# A nanobody against a Paenibacillus N-acetyltransferase

The nanobody covers a surface of this Paenibacillus N-acetyltransferase where a helix and neighboring strands form a largely hydrophobic patch, bordered by a lysine and an acidic loop. All complexes here are predicted, and all effects on binding are computed from them rather than measured.

Target sequence: MNIRLMEERDQDSMIELWLRGSEQAHHFIPMEYWSSKQSEMKNVYLPMSESYVLEIDGHIRGFISIVGSYLAALFIDPEYQSQGYGRKLLDHIKSRQERLELKVYKANEQAVQFYSRHGFKVQQEMLDPDTRQPEYLMEWTKSK

Starting nanobody: EVQLVESGGGLVQAGGSLRLSCVASGIDFKSNLIAWYRQPPGNERDWVATIVKNKTLYADSVKGRFTVSRDNAKNTLYLQMNSLEPEDTATYYCWDFQENIWGQGTLVTVSS

Predicted structure:
């Protein structure tokens, strides 16, 4: 198992993983929404982000992306979940940050519980204008 | 409340230049990913340029002609557009990735 900085050659694998992860975690949103965002993911978000991939036996099985202090994405291959890999990726970013913020759909209860267990606190509830799904804004701040 | 307000659009002849502004209020956007998009008449929105901190990225169609910059003291993003062509005619929007909000847009018309 290896965590390393994203390379350009990883982007297609990351997008495929992101789509499979979104299908699993965001079943309350039609997959057409996620598919419609592939071009922006590849051409805008990934190139402008600081992203780390989790590699197991030469295959990308997870990744985490940040933009400044904003945690934009954290995805683990559905077949590799519940083995502590999400925590490993998150800890990798926490070592480089004083504060993190993110948005997570309220209906994604597993993700809300995951972030809560790892020190994030809900700050605000809002509506995602694109999907019209409720979201939480959550924050983590490094302890002194 | 977070708001983005674009300005600086207008009518300009081909080959000309124009500078657009996007003023943010309710946030300090210096660490946010901010993008310019444009919507040509009768078409979908197209990505134009993105900035986060000191990193910038441009669509191939505008590379070398457009420059995105920001003034953190004024909480303002700029889009300098040079060597304008009629196909640059569009309503230009700024968008904040973290907040997922759009400005109202500013119309740019490039005449031949």
């Amino acid at each position: 198992m290896n965590i390393r900085l994203m390379e350009e050659r990883d982007q297609d694998s990351m997008i495929e993983l992101w789509l499979r992860g979104s299908e699993q975690a965001h079943h309350f949103i039609p997959m057409e929404y996620w598919s419609s965002k592939q071009s922006e993911m590849k051409n805008v978000y990934l190139p402008m982000s600081e992203s780390y991939v989790l590699e197991i036996d030469g295959h990308i099985r997870g990744f985490i992306s940040i933009v400044g202090s904003y945690l934009a994405a954290l995805f683990i291959d559905p077949e590799y979940q519940s083995q502590g890999y999400g925590r490993k990726l998150l800890d990798h970013i926490k070592s480089r940050q004083e504060r993190l913020e993110l948005k997570v759909y309220k209906a994604n209860e597993q993700a809300v519980q995951f972030y809560s267990r790892h020190g994030f606190k809900v700050q605000q509830e809002m509506l995602d204008p694109d999907t019209r799904q409720p979201e939480y804004l959550m924050e983590w701040t490094k302890s002194k | 409340e977070v708001q983005l307000v674009e300005s600086g659009g207008g009518l300009v002849q081909a080959g000309g230049s124009l500078r657009l502004s996007c003023v943010a209020s309710g946030i300090d956007f210096k660490s946010n990913l901010i993008a310019w998009y444009r919507q040509p008449p009768g078409n979908e929105r197209d990505w134009v340029a993105t900035i986060v901190k000191n990193k910038t990225l441009y669509a191939d169609s505008v590379k070398g002609r457009f420059t995105v910059s920001r003034d953190n003291a004024k909480n303002t993003l700029y889009l300098q557009m040079n060597s304008l062509e009629p196909e640059d005619t569009a309503t230009y929007y700024c968008w904040d990735f973290q907040e997922n909000i759009w400005g109202q847009g500013t119309l740019v018309t490039v005449s031949s």

Numbering runs sequentially along each chain, not by an antibody scheme. Initially, binder L33 in CDR1 and T50, V52, K55 and L57 in CDR2 surround target M48, while CDR3 reaches from target Y45 and Y70 to the acidic loop. Each trial changes the best nanobody so far, called the incumbent.

## Trial 1: F97L/Q98Y

What does moving CDR3's aromatic ring one position along do?

Result: F97L/Q98Y ranks far worse than the starting design. Binder F97 originally rests against target Y45, Y70 and A72, and binder Q98 against target Y70. The variant cannot be placed reliably, so its contacts are unknown.

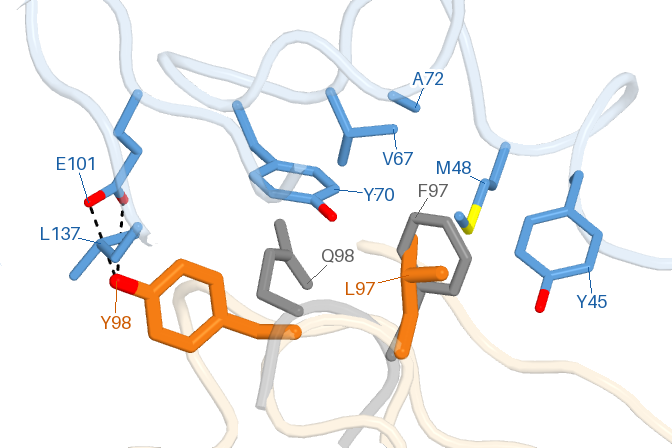
F97L/Q98Y is shown near target Y45, Y70 and A72, with old side chains gray, new ones orange and target residues blue. Dashes in these pictures mark polar contacts in a single prediction; some don't hold up in repeat predictions, and the text doesn't count them.

## Trial 2: S31A/V52L/F97I

How do aliphatic replacements in all three loops fare?

Result: S31A/V52L/F97I scores below the incumbent. The changes affect binder V52, which meets target M48 and V67, and remove the ring at 97. No dependable structure shows which matters.

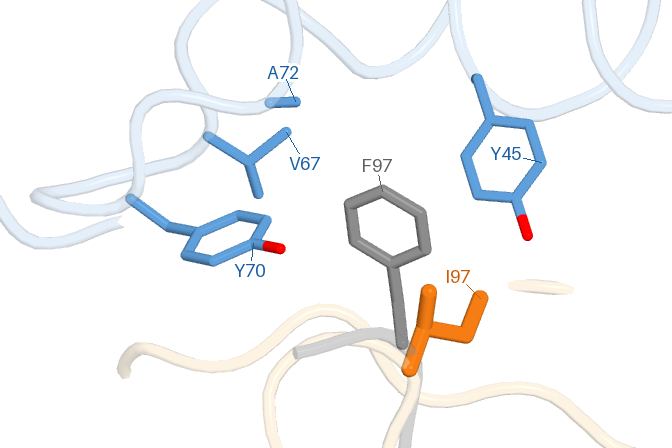
F97I appears with target Y45, V67, Y70 and A72.

## Trial 3: K53L/L57N/E99L

What if two charged residues become leucine and a leucine becomes asparagine?

Result: K53L/L57N/E99L is expected to reduce affinity. In the incumbent, L57 lies against target P47 and M48, and E99's backbone hydrogen-bonds to target K103. The variant's placement is too uncertain to explain the drop.

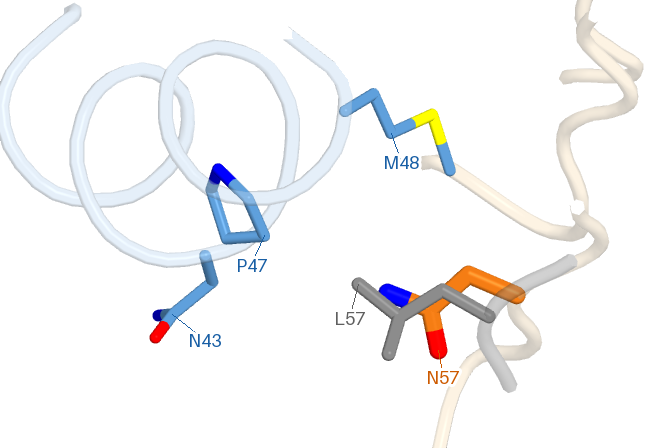
L57N is drawn beside target N43, P47 and M48.

## Trial 4: L33F/V52H/F97I

What follows from adding rings at 33 and 52 while removing one at 97?

Result: L33F/V52H/F97I is computed to be strongly unfavorable. Binder L33 and V52 both touch target M48 and V67, so much of the hydrophobic center changes at once. No convincing arrangement emerges.

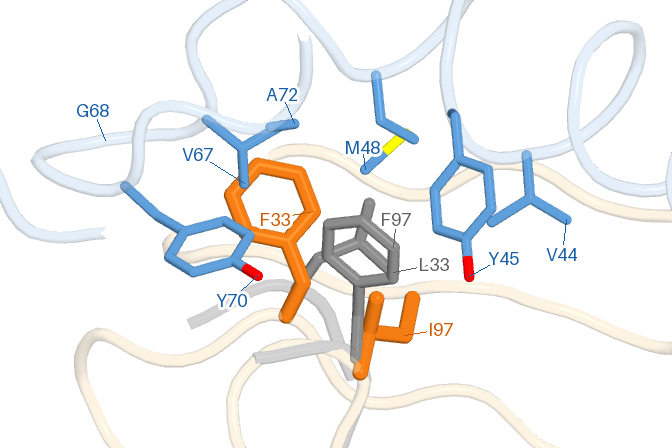
L33F and F97I are shown with target Y45, M48, V67 and Y70.

## Trial 5: S31A/T50M/I51F

How does a bulkier CDR2 fare, alongside alanine at 31?

Result: S31A/T50M/I51F ranks worse. Binder T50 sits against target V44 and M48, whereas S31 and I51 only graze the target. Crowding is possible, but there is no reliable structure to check.

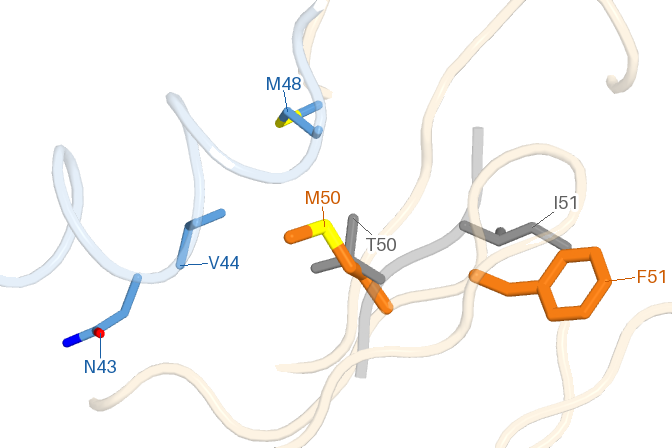
T50M and I51F appear near target V44 and M48.

## Trial 6: K53G/T56I/N100D

What does aspartate at 100 do, together with two peripheral CDR2 changes?

Result: K53G/T56I/N100D scores far below the incumbent. Binder N100 hydrogen-bonds to target D128 and D130, and aspartate lacks its donor amide. Glycine might also loosen CDR2. With the variant's position unresolved, the cause stays open.

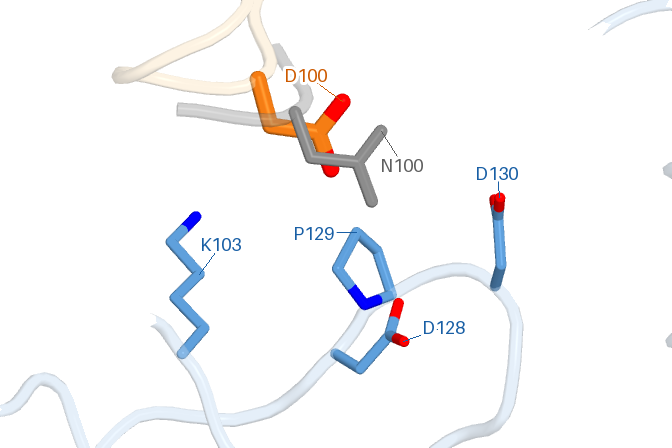
N100D is shown with target K103, D128 and D130.

## Trial 7: T50V/V52F/N100I

What if positions 50 and 100 turn nonpolar and 52 aromatic?

Result: T50V/V52F/N100I ranks about level, and the incumbent stays. Binder V50 keeps threonine's contacts, while F52 touches target V67 but not M48. Binder I100 trades hydrogen bonds to the acidic loop for packing against target K103, and binder W102 picks up target P129. New packing may offset the losses.

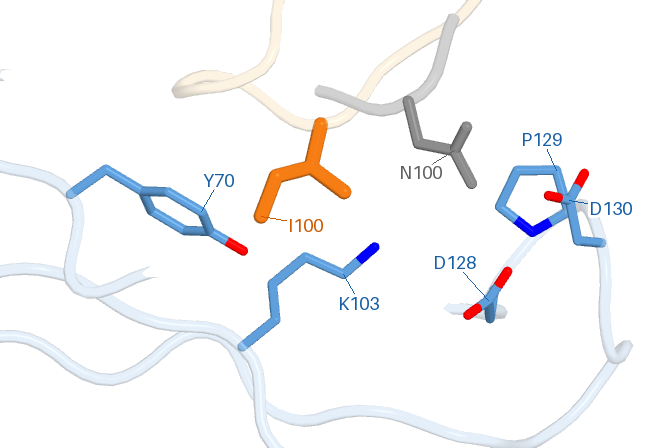
N100I appears among target K103, D128, P129 and D130.

## Trial 8: V52F/K55W

How do two aromatic residues in CDR2 fare?

Result: V52F/K55W is expected to reduce affinity sharply. Binder K55 hydrogen-bonds to target P47's backbone and lies along M48. The variant yields no trustworthy complex. Since F52 is tolerated in trial 7, K55W is the likelier cause, though it is not isolated.

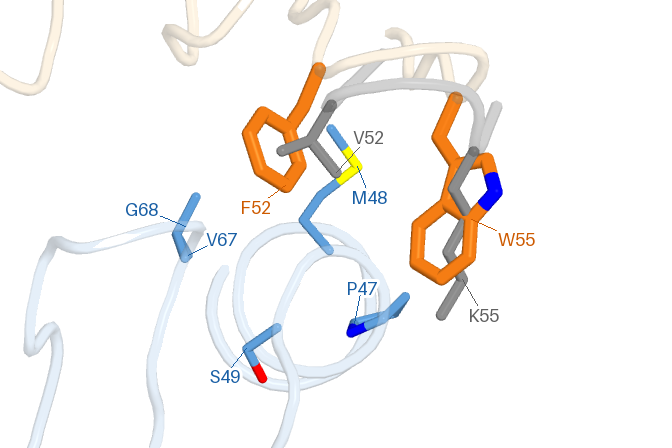
V52F/K55W is drawn with target P47, M48 and V67.

## Trial 9: L33M/L57H

What happens when methionine and histidine replace two interface leucines?

Result: L33M/L57H is computed to be roughly neutral and is not kept. Both residues preserve the old contacts. Binder M33 also reaches target Y45, and binder H57 hydrogen-bonds to target N43's backbone. Added contacts evidently need not improve the ranking.

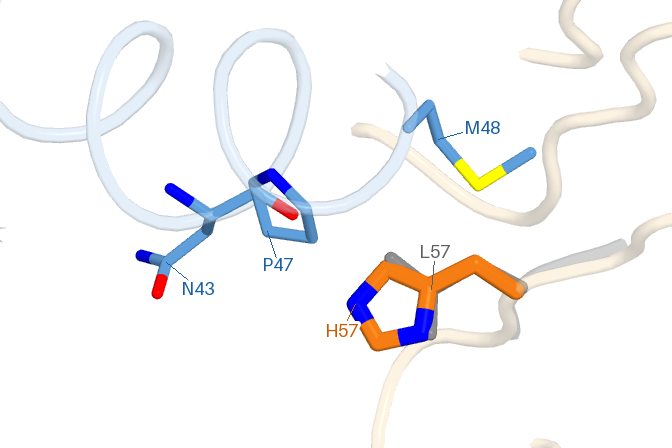
L57H appears beside target N43, P47 and M48.

## Trial 10: S31L/V52N/N100E

What comes of leucine at 31, an amide at 52 and an acid at 100?

Result: S31L/V52N/N100E scores about the same, leaving the incumbent in place. Binder N52 hydrogen-bonds to target M48's backbone but leaves V67. Binder E100 loses asparagine's hydrogen bonds and approaches the like charges of target D128 and E135. Gains and costs may cancel.

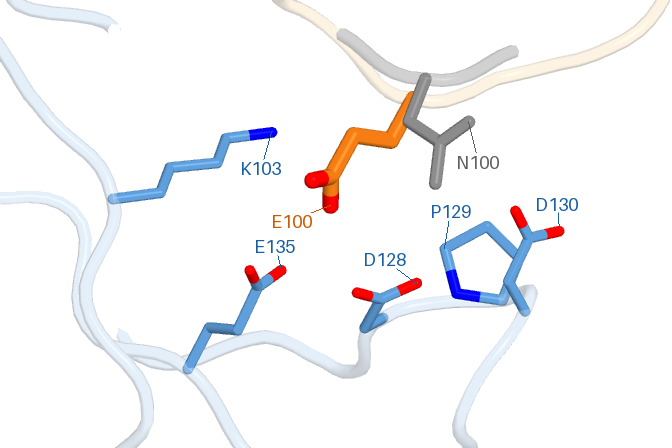
N100E is shown near target D128, P129 and E135.

## Trial 11: K55I/L57Q/F97N

What if 55 becomes hydrophobic while 57 and 97 become polar?

Result: K55I/L57Q/F97N ranks far worse. Isoleucine cannot offer lysine's side-chain hydrogen bond, and asparagine seems a poor substitute for phenylalanine against target Y45 and Y70. Both are inferences, as the variant has no credible placement.

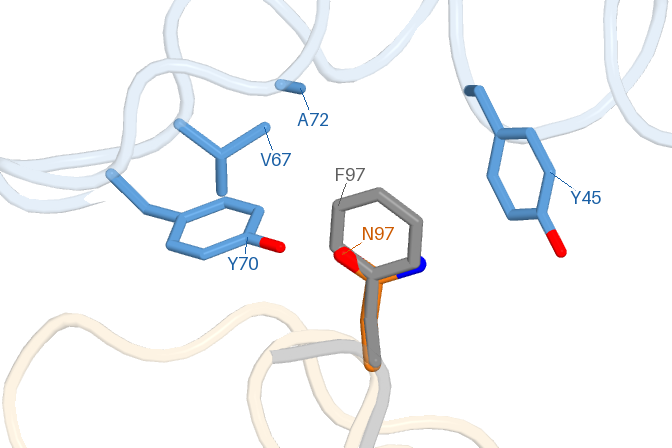
F97N, overlaid on the incumbent's pose, appears with target Y45, Y70 and A72.

## Trial 12: V52L/L57N

How does a longer side chain at 52 combine with an amide at 57?

Result: V52L/L57N is expected to enhance affinity and becomes the incumbent. Binder L52 still meets target M48 and V67, while binder N57 exchanges packing on target P47 and M48 for a hydrogen bond to N43's backbone. An amide may suit this edge of the helix, though neither change is tested alone. Binder F97 also gains target V67, and binder T50 loses target V44.

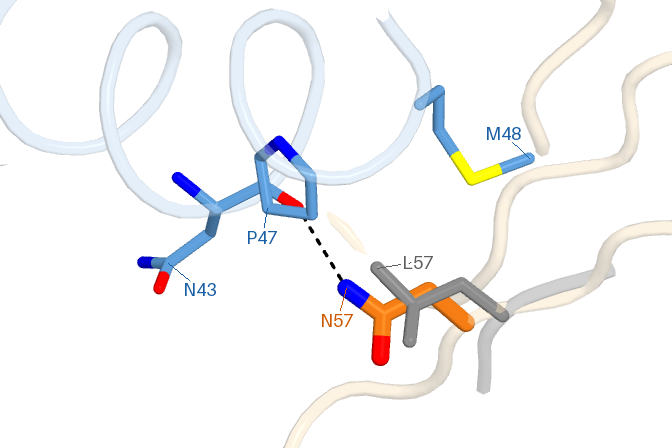
L57N is shown with target N43, P47 and M48.

## Trial 13: L33F/L52H/F97I

How do the residues from trial 4 behave with N57 present?

Result: L33F/L52H/F97I scores far below the new incumbent. All three replaced residues touch target V67, and binder F97 also meets target Y45, Y70 and A72. No reliable complex shows what becomes of this packing.

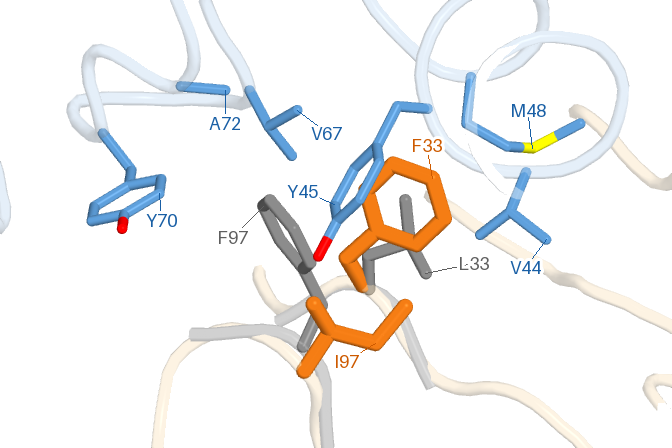
L33F and F97I appear with target Y45, M48, V67 and Y70.

## Trial 14: I51L/T56A/N57I

What does a less polar CDR2 do?

Result: I51L/T56A/N57I is computed to be highly unfavorable. Binder I57 touches target M48 but lacks the hydrogen bond to N43. Positions 51 and 56 have little target contact before or after, which points toward 57, although they could affect loop shape.

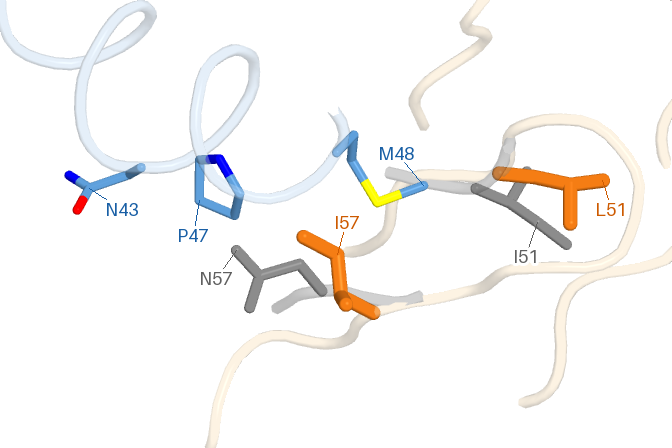
N57I and I51L are drawn near target N43, P47 and M48.

## Trial 15: N32R/L33F/E99L

What follows from arginine and phenylalanine in CDR1, with leucine at 99?

Result: N32R/L33F/E99L ranks better and is carried forward. Binder F33 keeps target M48 and V67 and adds V44, plausibly filling the patch more fully. Binder Q98 gains a hydrogen bond to target E101, while binder N57 loses its own. R32 and L99 make little or no target contact, but leave the binder more positive, which may suit the nearby acids.

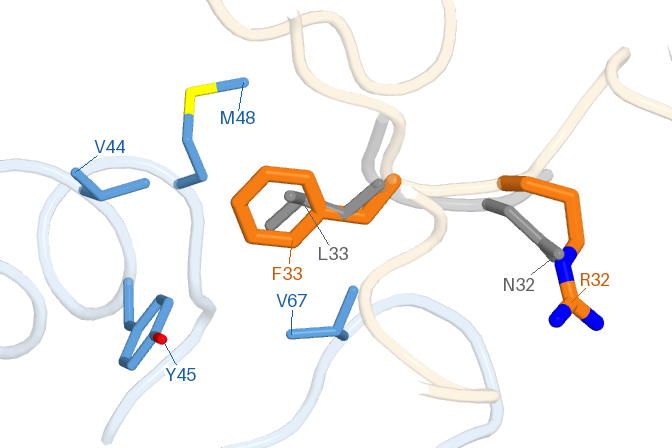
L33F and N32R are shown with target V44, M48 and V67.

## Trial 16: L52H/K53L/F97I

How do H52 and I97 fare in this background, joined by leucine at 53?

Result: L52H/K53L/F97I scores far above the incumbent and replaces it. Binder H52 retains target V67, and binder L53 has no lasting contact. The smaller I97 keeps only target Y45 among its packing partners, but takes over the backbone hydrogen bond to target K103 from binder Q98. Binder F33 now reaches target Y70, and framework R45 forms a salt bridge with target D130, suggesting that the interface resettles.

Only R32, L53 and L99 distinguish this design from trial 13's, and their sparse contacts do not explain the reversal.

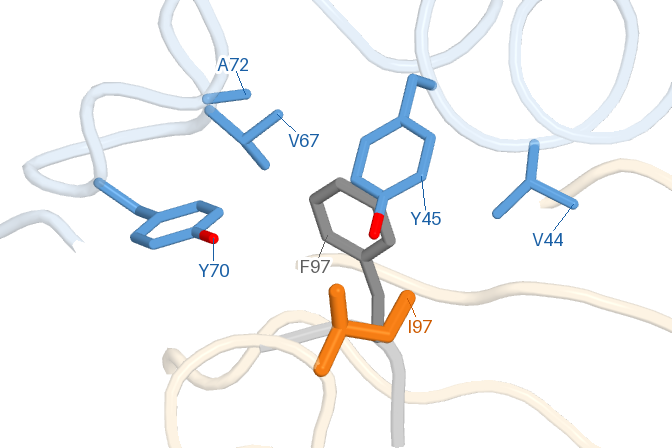
F97I appears among target Y45, V67, Y70 and A72.

## Trial 17: D28T/L53G/N57L

What if leucine returns to 57, with threonine at 28 and glycine at 53?

Result: D28T/L53G/N57L is expected to reduce affinity greatly and is dropped. The incumbent's N57 again hydrogen-bonds to target N43's backbone, whereas leucine leans on target P47 and M48. Binder R45's salt bridge and I97's backbone bond also disappear. Positions 28 and 53 make no steady contact, though glycine could alter the loop.

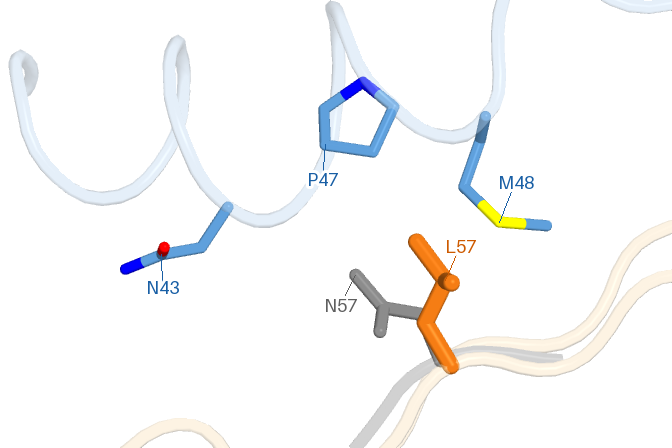
N57L is drawn beside target N43, P47 and M48.

## What does this target want from a binder?

The best design is that of trial 16, which carries N32R/L33F/V52H/K53L/L57N/F97I/E99L. It ranks far better than the start and has a confidently predicted interface.

Final nanobody: EVQLVESGGGLVQAGGSLRLSCVASGIDFKSRFIAWYRQPPGNERDWVATIHLNKTNYADSVKGRFTVSRDNAKNTLYLQMNSLEPEDTATYYCWDIQLNIWGQGTLVTVSS

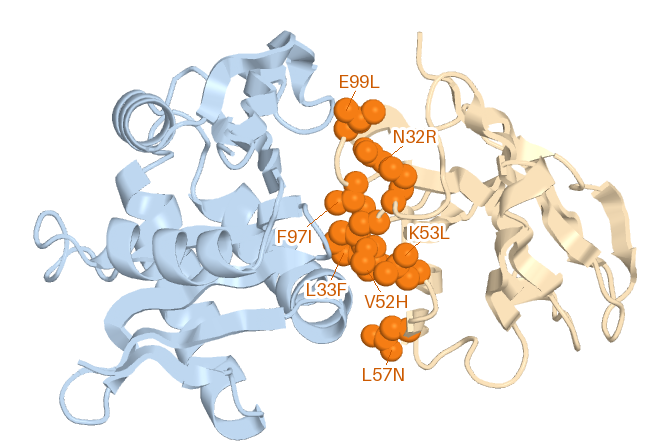
The whole final complex shows the target in pale blue and the binder in pale orange, with side chains that differ from the start as orange spheres.

The predictions favor a hydrophobic center, with aromatic binder F33 spanning target V44, Y45, M48, V67 and Y70, and aliphatic binder I97 against target Y45. Binder W47, T50 and H52 complete the packing, with 52 accepting varied side chains.

At the rim they favor polar partners. Binder K55 and N57 bond to the target helix's backbone, and binder Y37, R45 and Q98 pair with target E40, D130 and E101, respectively. Binder N100 bonds to target D128 and E135, though it is replaceable in some combinations.

They argue against hydrophobic replacements for binder K55 or N57, glycine at 53 and asparagine at 97, although each is tested only alongside other changes. Above all, they favor a combination: F33, H52 and I97 together rank well only when R32, L53 and L99 accompany them.